Biochemist: The target is the large ribosomal subunit protein bL12 from the Terrabacteria group, and the binder is a nanobody.

Target sequence: MAELEKIMEELSELSVLEAADLVKMLEEKWGVSAAAAPVAVAVAGAATEEAVEEKTEFNVVIKDIGPMKIQVIKAVRQLTSLGLKDAKELAETADSNVLEGVGKTAAEEAKKLLEDAGATVELT

Starting nanobody: QLQLVESGGGLVQAGGSMRLSCAASGTISDYQMGWHRQAPGKQRELVAKIGLASTSYDDSVKGRFTISRDNTKNTVYLQMNSLKVEDTAVYYCAADDLDSDEPDYWGQGTQVTVSS

Structure prediction before any mutation:
Amino acid sequence: MAELEKIMEELSELSVLEAADLVKMLEEKWGVSAAAAPVAVAVAGAATEEAVEEKTEFNVVIKDIGPMKIQVIKAVRQLTSLGLKDAKELAETADSNVLEGVGKTAAEEAKKLLEDAGATVELT
Amino acid sequence: QLQLVESGGGLVQAGGSMRLSCAASGTISDYQMGWHRQAPGKQRELVAKIGLASTSYDDSVKGRFTISRDNTKNTVYLQMNSLKVEDTAVYYCAADDLDSDEPDYWGQGTQVTVSS
Repeated sequence: MAELEKIMEELSELSVLEAADLVKMLEEKWGVSAAAAPVAVAVAGAATEEAVEEKTEFNVVIKDIGPMKIQVIKAVRQLTSLGLKDAKELAETADSNVLEGVGKTAAEEAKKLLEDAGATVELT
Repeated sequence: QLQLVESGGGLVQAGGSMRLSCAASGTISDYQMGWHRQAPGKQRELVAKIGLASTSYDDSVKGRFTISRDNTKNTVYLQMNSLKVEDTAVYYCAADDLDSDEPDYWGQGTQVTVSS
């Protein structure tokens, strides 16, 4: 069994450039792309100053409320701080922004909640 | 059936800070949660509300108070900074089950007293 603590300590001694080179070497050796996973880890730990140009803020937009209006209105209120009247107006307005400038995870959870309630939802 | 219990209140000097907690007996992710307050001789007023992803505040507390929630602990918080004497009130935690504009569940309240 590998000694993970020692491996961690040795990796912690690497510069950001050396860590990036190691990732490339491992990708070649293992025949895989690490882009999906290591980019998230590298951003959290590496602090390379190269900005990831990936979209990090999303708007949650109702395209169509669907047939179950009351359920969608309740879902809007669950996600927001809106009162009943304002949530109803928001939910019944096509292309309305339910949430603005939220992170990817929050946006996807909100979309799922609204779609489960019966709305057609888009992330922009 | 949801029970709410506030804590963290007490006496604080003006300009000070205090954090209120509201522990719920069950899952709060289905509710809009909020804090209300009632000063002596006044009607209860909304202070802050929080959904899963957004918040709103009464104008008198914007920039000074922050509402937050931890759904894994079923707890809502109210961080109060730069407290003023006029913030003196009983603070109530409330939960709205989303069927009406009125909260359905209320805590017993916690006293906050701001002295000059």

Where is the site?

Structural biologist: It centres on target residues Lys74 and Arg77 through Leu84, where a helix runs into a loop, with Leu99 on a nearby strand. Numbering is sequential along each chain, without an antibody scheme. All the structures and binding outcomes here are computed rather than measured.

Biochemist: The first design combines K49E, S56R and L98I. In CDR2, binder Lys49 and Ser56 hydrogen-bond to target Ser81; in CDR3, binder Leu98 lies against target Lys74, Arg77 and Gln78. How does its affinity compare with the start?

Structural biologist: It is predicted to fall far short, with no reliable binding arrangement. Altered charges near target Ser81 or the branching of isoleucine could be responsible, but the edits cannot be separated. The start remains the running best.

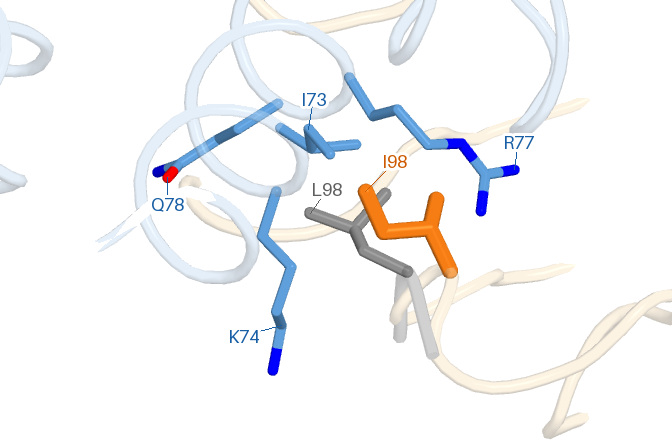
L98I laid onto the earlier design's pose, with the old side chain gray, the new one orange, and target Ile73, Lys74, Arg77 and Gln78 blue. The close-ups each come from a single predicted structure, whose polar contacts are dashed; some don't hold up in repeat predictions, and the text doesn't count them.

Biochemist: Tighter or looser binding after L98Y alone? That leucine also hydrogen-bonds to target Arg77 through its backbone.

Structural biologist: Far looser, by prediction, and the nanobody finds no convincing position. Tyrosine may be too bulky for the space leucine fills.

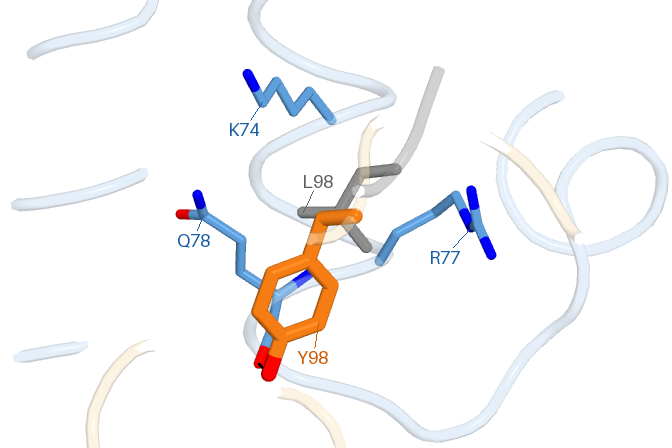
L98Y beside target Lys74, Arg77 and Gln78.

Biochemist: Binder Ser54 in CDR2 hydrogen-bonds to the backbone of target Leu79 and Ser81. Does S54N strengthen or weaken the complex?

Structural biologist: It greatly weakens the modelled complex, leaving no dependable contacts to read. Asparagine's amide probably fits poorly where a small hydroxyl meets the target backbone.

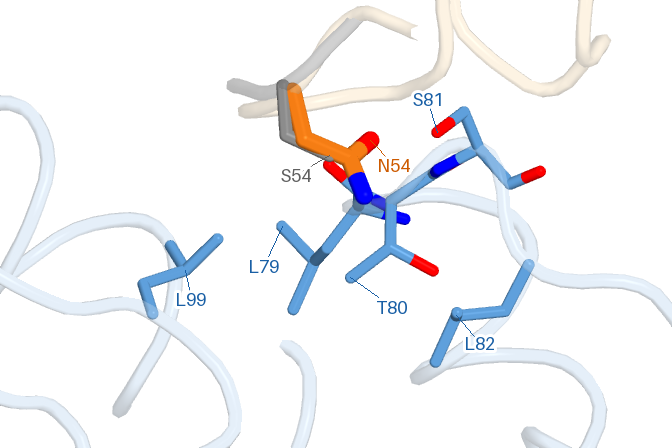
S54N laid onto the earlier design's pose, with target Leu79 through Leu82 and Leu99.

Biochemist: In CDR1, binder Ser29 hydrogen-bonds through its backbone to target Gln78. Does S29T weaken the interaction?

Structural biologist: No, the predicted interaction tightens, and S29T joins the running best. Threonine makes the same backbone bond, so the contacts don't explain the gain.

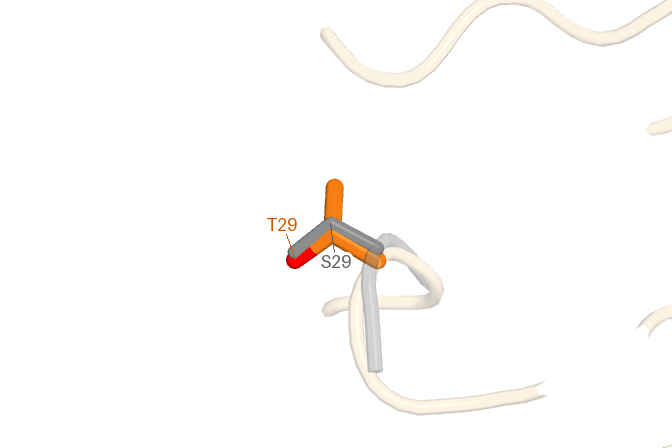
S29T, with no target residue close enough to draw.

Biochemist: D99L removes a salt bridge between binder Asp99 in CDR3 and target Lys74. How does it compare with the running best?

Structural biologist: It matches closely in predicted affinity and is not kept. Leucine only grazes target Lys74, Arg77 and Leu84. Target Arg77 gains a hydrogen bond from binder Gln32 but has the positive binder Lys49 nearby. The salt bridge seems dispensable.

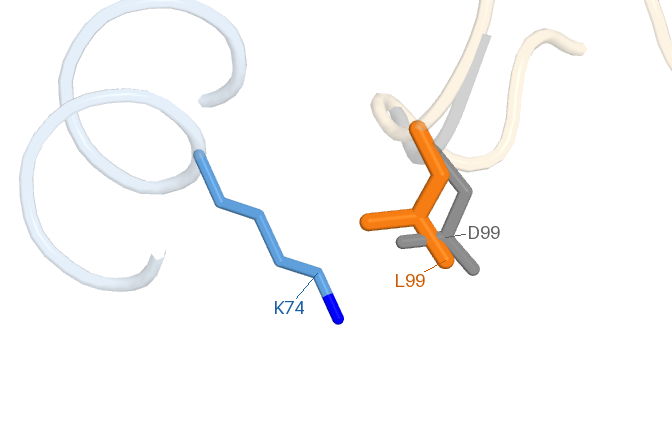
D99L beside target Lys74.

Biochemist: With S29T in place, L98Y again replaces the leucine resting on target Lys74, Arg77 and Gln78. Tighter or looser?

Structural biologist: Looser in the prediction, again without a trustworthy pose. The ring presumably still fits badly.

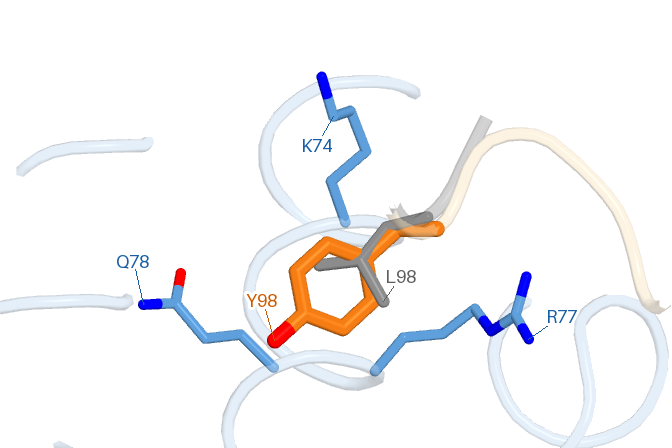
L98Y with target Lys74, Arg77 and Gln78.

Biochemist: Binder Asp30 in CDR1 hydrogen-bonds to target Gln78. Does D30N strengthen or weaken the complex?

Structural biologist: It is predicted to do neither, so aspartate stays. Asparagine keeps the bond, suggesting that this contact needs no charge.

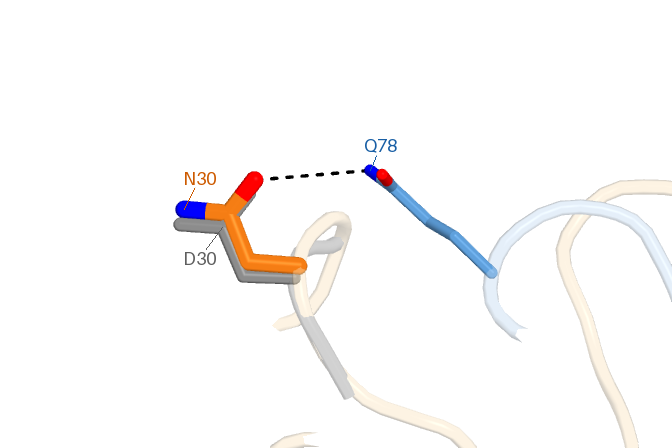
D30N beside target Gln78.

Biochemist: Does S54T, replacing the serine bonded to the backbone of target Leu79 and Ser81, weaken the interaction?

Structural biologist: No, the computed interaction tightens, and the edit is carried forward. Threonine keeps both bonds and adds packing against target Thr80, while binder Gln32 gains a hydrogen bond to target Arg77. The extra methyl probably fills space without displacing the hydroxyl.

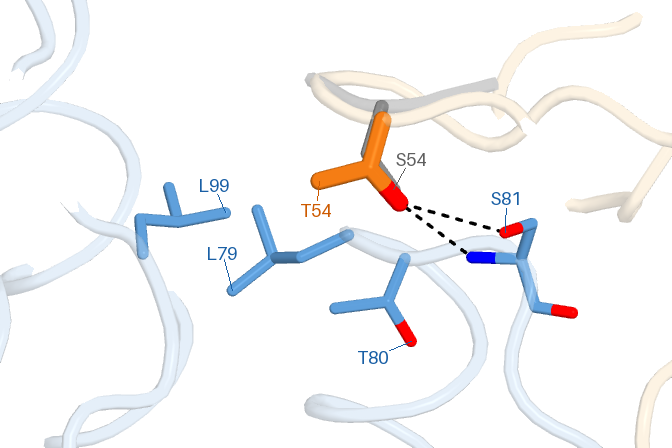
S54T with target Leu79, Thr80, Ser81 and Leu99.

Biochemist: S56Y replaces the serine that hydrogen-bonds to target Ser81. How does that design compare?

Structural biologist: Its expected affinity is about the same, so the running best stands. Tyrosine only brushes target Ser81, and binder Gln32 loses its new bond to target Arg77. Neither bond appears essential.

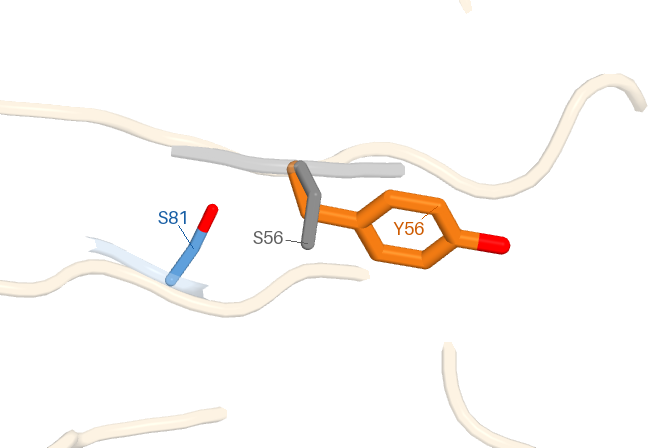
S56Y beside target Ser81.

Biochemist: Binder Ala53 in CDR2 pairs backbones with target Leu79 and touches target Leu99. Tighter or looser after A53I?

Structural biologist: Tighter, as modelled, so A53I enters the running best. The contact partners are unchanged, but the larger hydrophobic side chain may cover target Leu99 more fully.

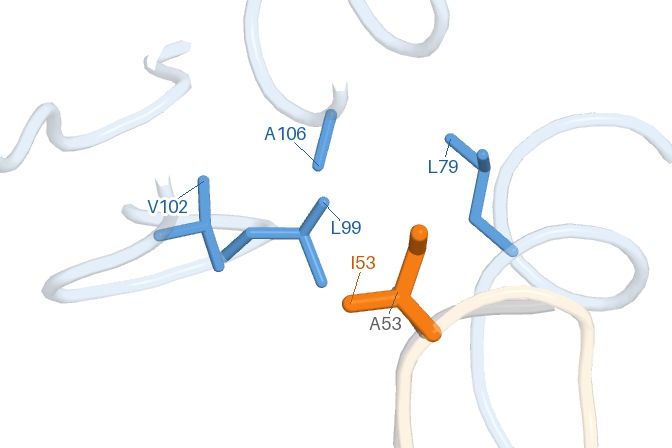
A53I with target Leu79, Leu99, Val102 and Ala106.

Biochemist: Binder Thr54 bonds to target Leu79 and Ser81 and leans on Thr80 between them. Does the reversion T54S strengthen or weaken the complex?

Structural biologist: It weakens the predicted complex. Serine here keeps the contacts with target Leu79 and Thr80 but loses the bond to Ser81. Threonine seems better at holding the packing and that bond together.

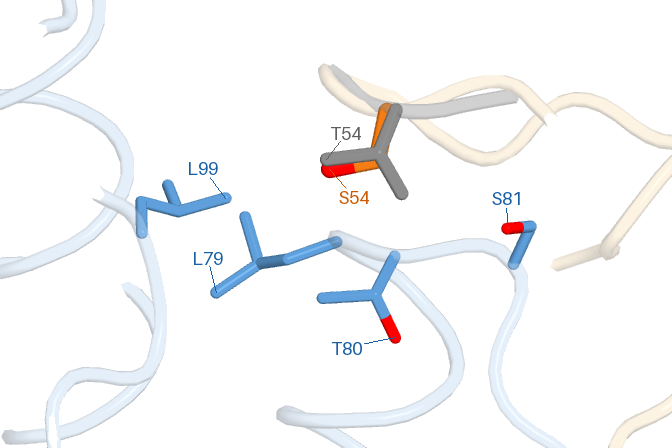
T54S with target Leu79, Thr80, Ser81 and Leu99.

Biochemist: Does T54M, replacing that same threonine, weaken the interaction?

Structural biologist: Yes, it is predicted to. Methionine keeps the backbone pairing and touches target Thr80 and Leu99, but the bond to target Ser81 goes, as does binder Leu52's backbone bond to target Leu79. Extra hydrophobic contact apparently cannot repay those losses.

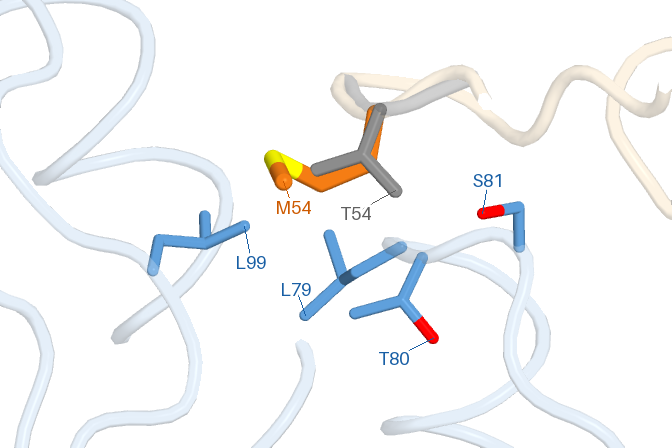
T54M with target Leu79, Thr80, Ser81 and Leu99.

Biochemist: Binder Leu52 in CDR2 nestles against target Gln78 and Leu79 and makes backbone hydrogen bonds with both. How does L52W compare with the running best?

Structural biologist: It falls far short in computed affinity, and no credible complex emerges. The large indole may push CDR2 away from its backbone partners.

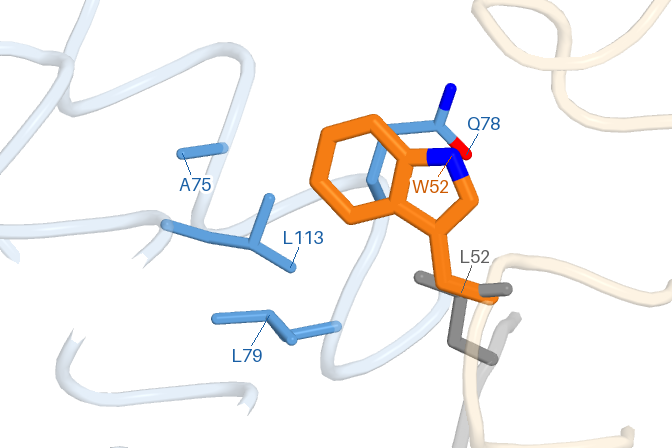
L52W with target Ala75, Gln78, Leu79 and Leu113.

Biochemist: Binder Gln32 in CDR1 hydrogen-bonds to the backbone of target Arg77, Thr80 and Leu82, and rests against target Arg77 and Ser81. Tighter or looser after Q32W?

Structural biologist: Far looser in the model, with no settled placement. Tryptophan is bulky and probably cannot reproduce the bonds of an amide, which both donates and accepts.

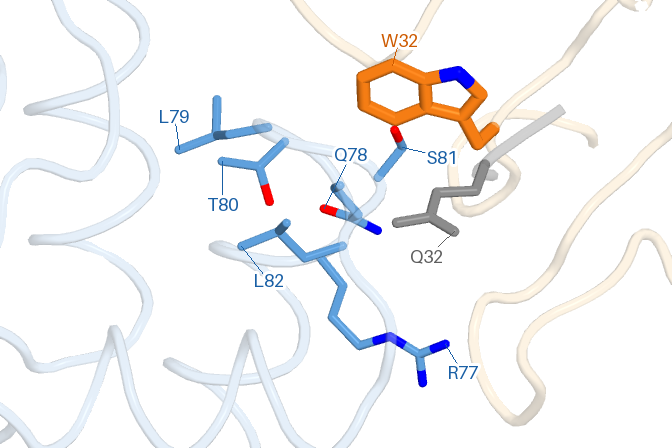
Q32W with target Arg77 through Leu82.

Biochemist: Q32M replaces the same backbone-bonding glutamine with something nearer its size. Does it strengthen or weaken the complex?

Structural biologist: It sharply weakens predicted binding, and the pose is again uncertain. Since similar size is not enough, the amide's hydrogen bonds are probably what matters.

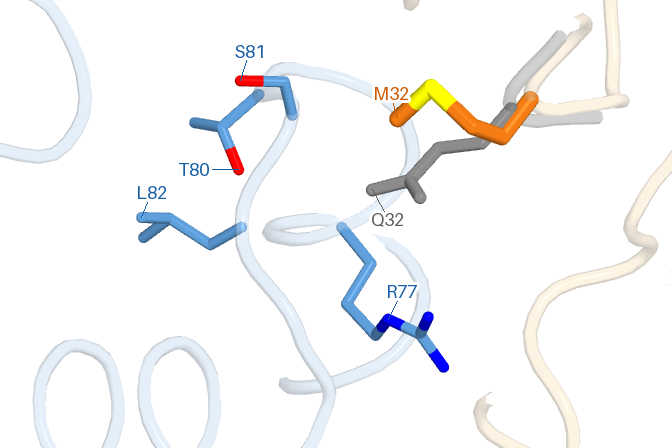
Q32M with target Arg77, Thr80, Ser81 and Leu82.

Biochemist: Does D99N, neutralizing the aspartate paired with target Lys74, weaken the interaction?

Structural biologist: No, the modelled interaction is essentially unaffected, and aspartate stays. Asparagine makes only glancing contact with target Lys74 and Arg77. As with D99L, the salt bridge seems to add little.

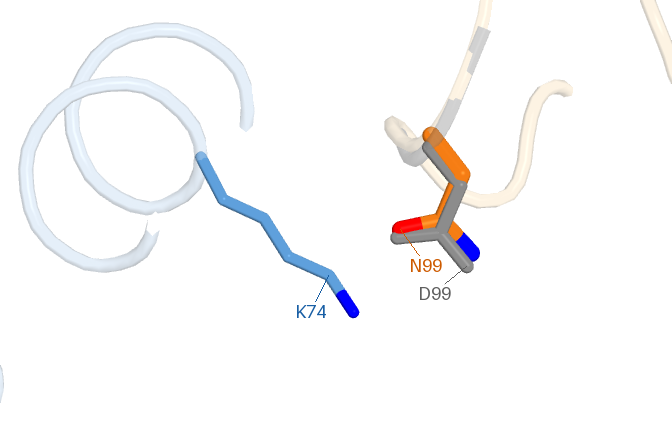
D99N beside target Lys74.

Biochemist: How does L98F compare, replacing the leucine against target Lys74, Arg77 and Gln78?

Structural biologist: Its predicted affinity falls short of the running best. Phenylalanine keeps leucine's contacts, but binder Asp30 loses its bond to target Gln78, binder Gln32 its packing against target Arg77, and binder Lys49 its bond to target Ser81. Making room for a ring appears to disturb the wider interface.

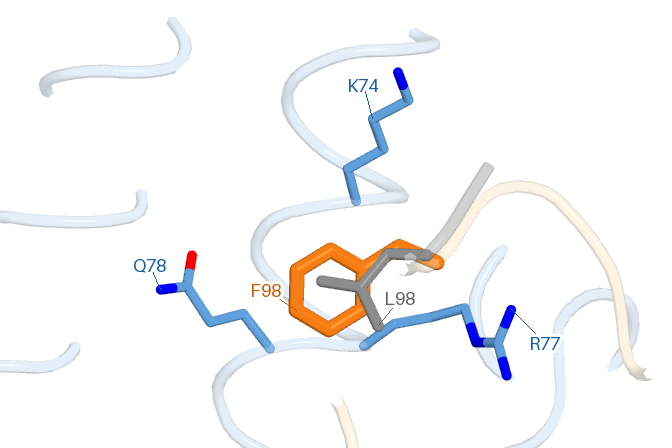
L98F with target Lys74, Arg77 and Gln78.

Biochemist: Next come L52I, T55L and S100T together. Binder Leu52 holds target Gln78 and Leu79, binder Thr55 in CDR2 skims target Ser81, and the backbone of binder Ser100 in CDR3 bonds to target Arg77. Tighter or looser?

Structural biologist: Far looser, by prediction, with no well-defined pose. Isoleucine's branch near the backbone might upset the CDR2 pairing, but any of the three edits could be responsible.

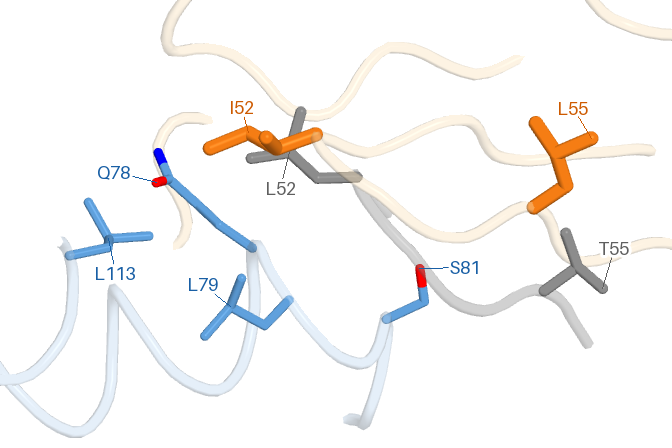
L52I and T55L with target Gln78, Leu79, Ser81 and Leu113.

Biochemist: Another design combines S56Y, D96T and D104A. Binder Ser56 bonds to target Ser81. In CDR3, binder Asp96 forms a salt bridge with target Arg77, while binder Asp104 has no consistent target contact. Does this strengthen or weaken the complex?

Structural biologist: It strengthens the predicted complex and becomes the running best. Binder Tyr56 and Thr96 hardly reach target Ser81 and Arg77, respectively, and binder Ala104 makes no lasting contact. Binder Asp99 trades its salt bridge with target Lys74 for packing. These contacts don't explain the gain. S56Y alone was neutral in an earlier design, and no single edit can take the credit.

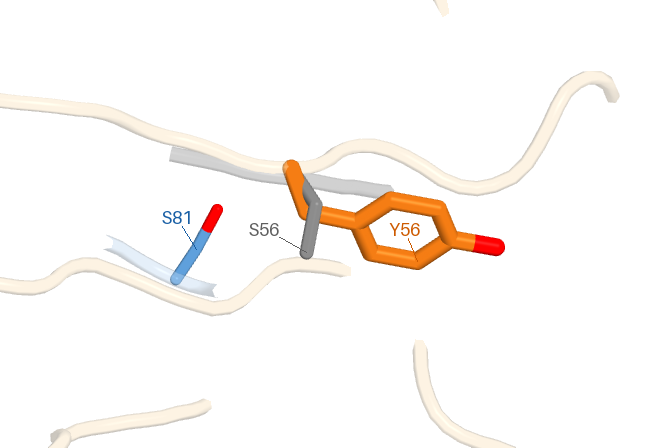
S56Y next to target Ser81.

Biochemist: Which design is best overall?

Structural biologist: That one, carrying S29T, A53I, S54T, S56Y, D96T and D104A. It is predicted to bind far better than the start, with a confidently modelled interface.

Final nanobody: QLQLVESGGGLVQAGGSMRLSCAASGTITDYQMGWHRQAPGKQRELVAKIGLITTYYDDSVKGRFTISRDNTKNTVYLQMNSLKVEDTAVYYCAATDLDSDEPAYWGQGTQVTVSS

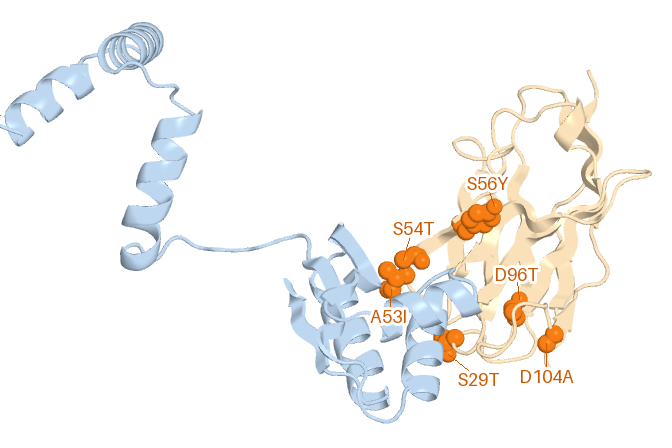
The whole final complex, with the target pale blue, the binder pale orange, and side chains that differ from the start as orange spheres.

Biochemist: What does this target want from a binder?

Structural biologist: The predictions favor hydrogen bonds to the target backbone from Arg77 to Leu82, with closely fitted packing around them. On the binder, that means an amide at Gln32 and backbone pairing through CDR2, with leucine at 52, a hydrophobic isoleucine at 53, and threonine's hydroxyl and methyl at 54. They also favor aliphatic Leu98 against the target helix and, for unclear reasons, Thr29. Binder Asp101 retains a salt bridge to target Arg77, though no edit tests it.

Negative charge looks optional at binder positions 30 and 99, and the best design also does without it at 96 and 104. Position 56 tolerates tyrosine. The predictions disfavor aromatic rings at 98, tryptophan at 52, asparagine or methionine at 54, and hydrophobic replacements for Gln32.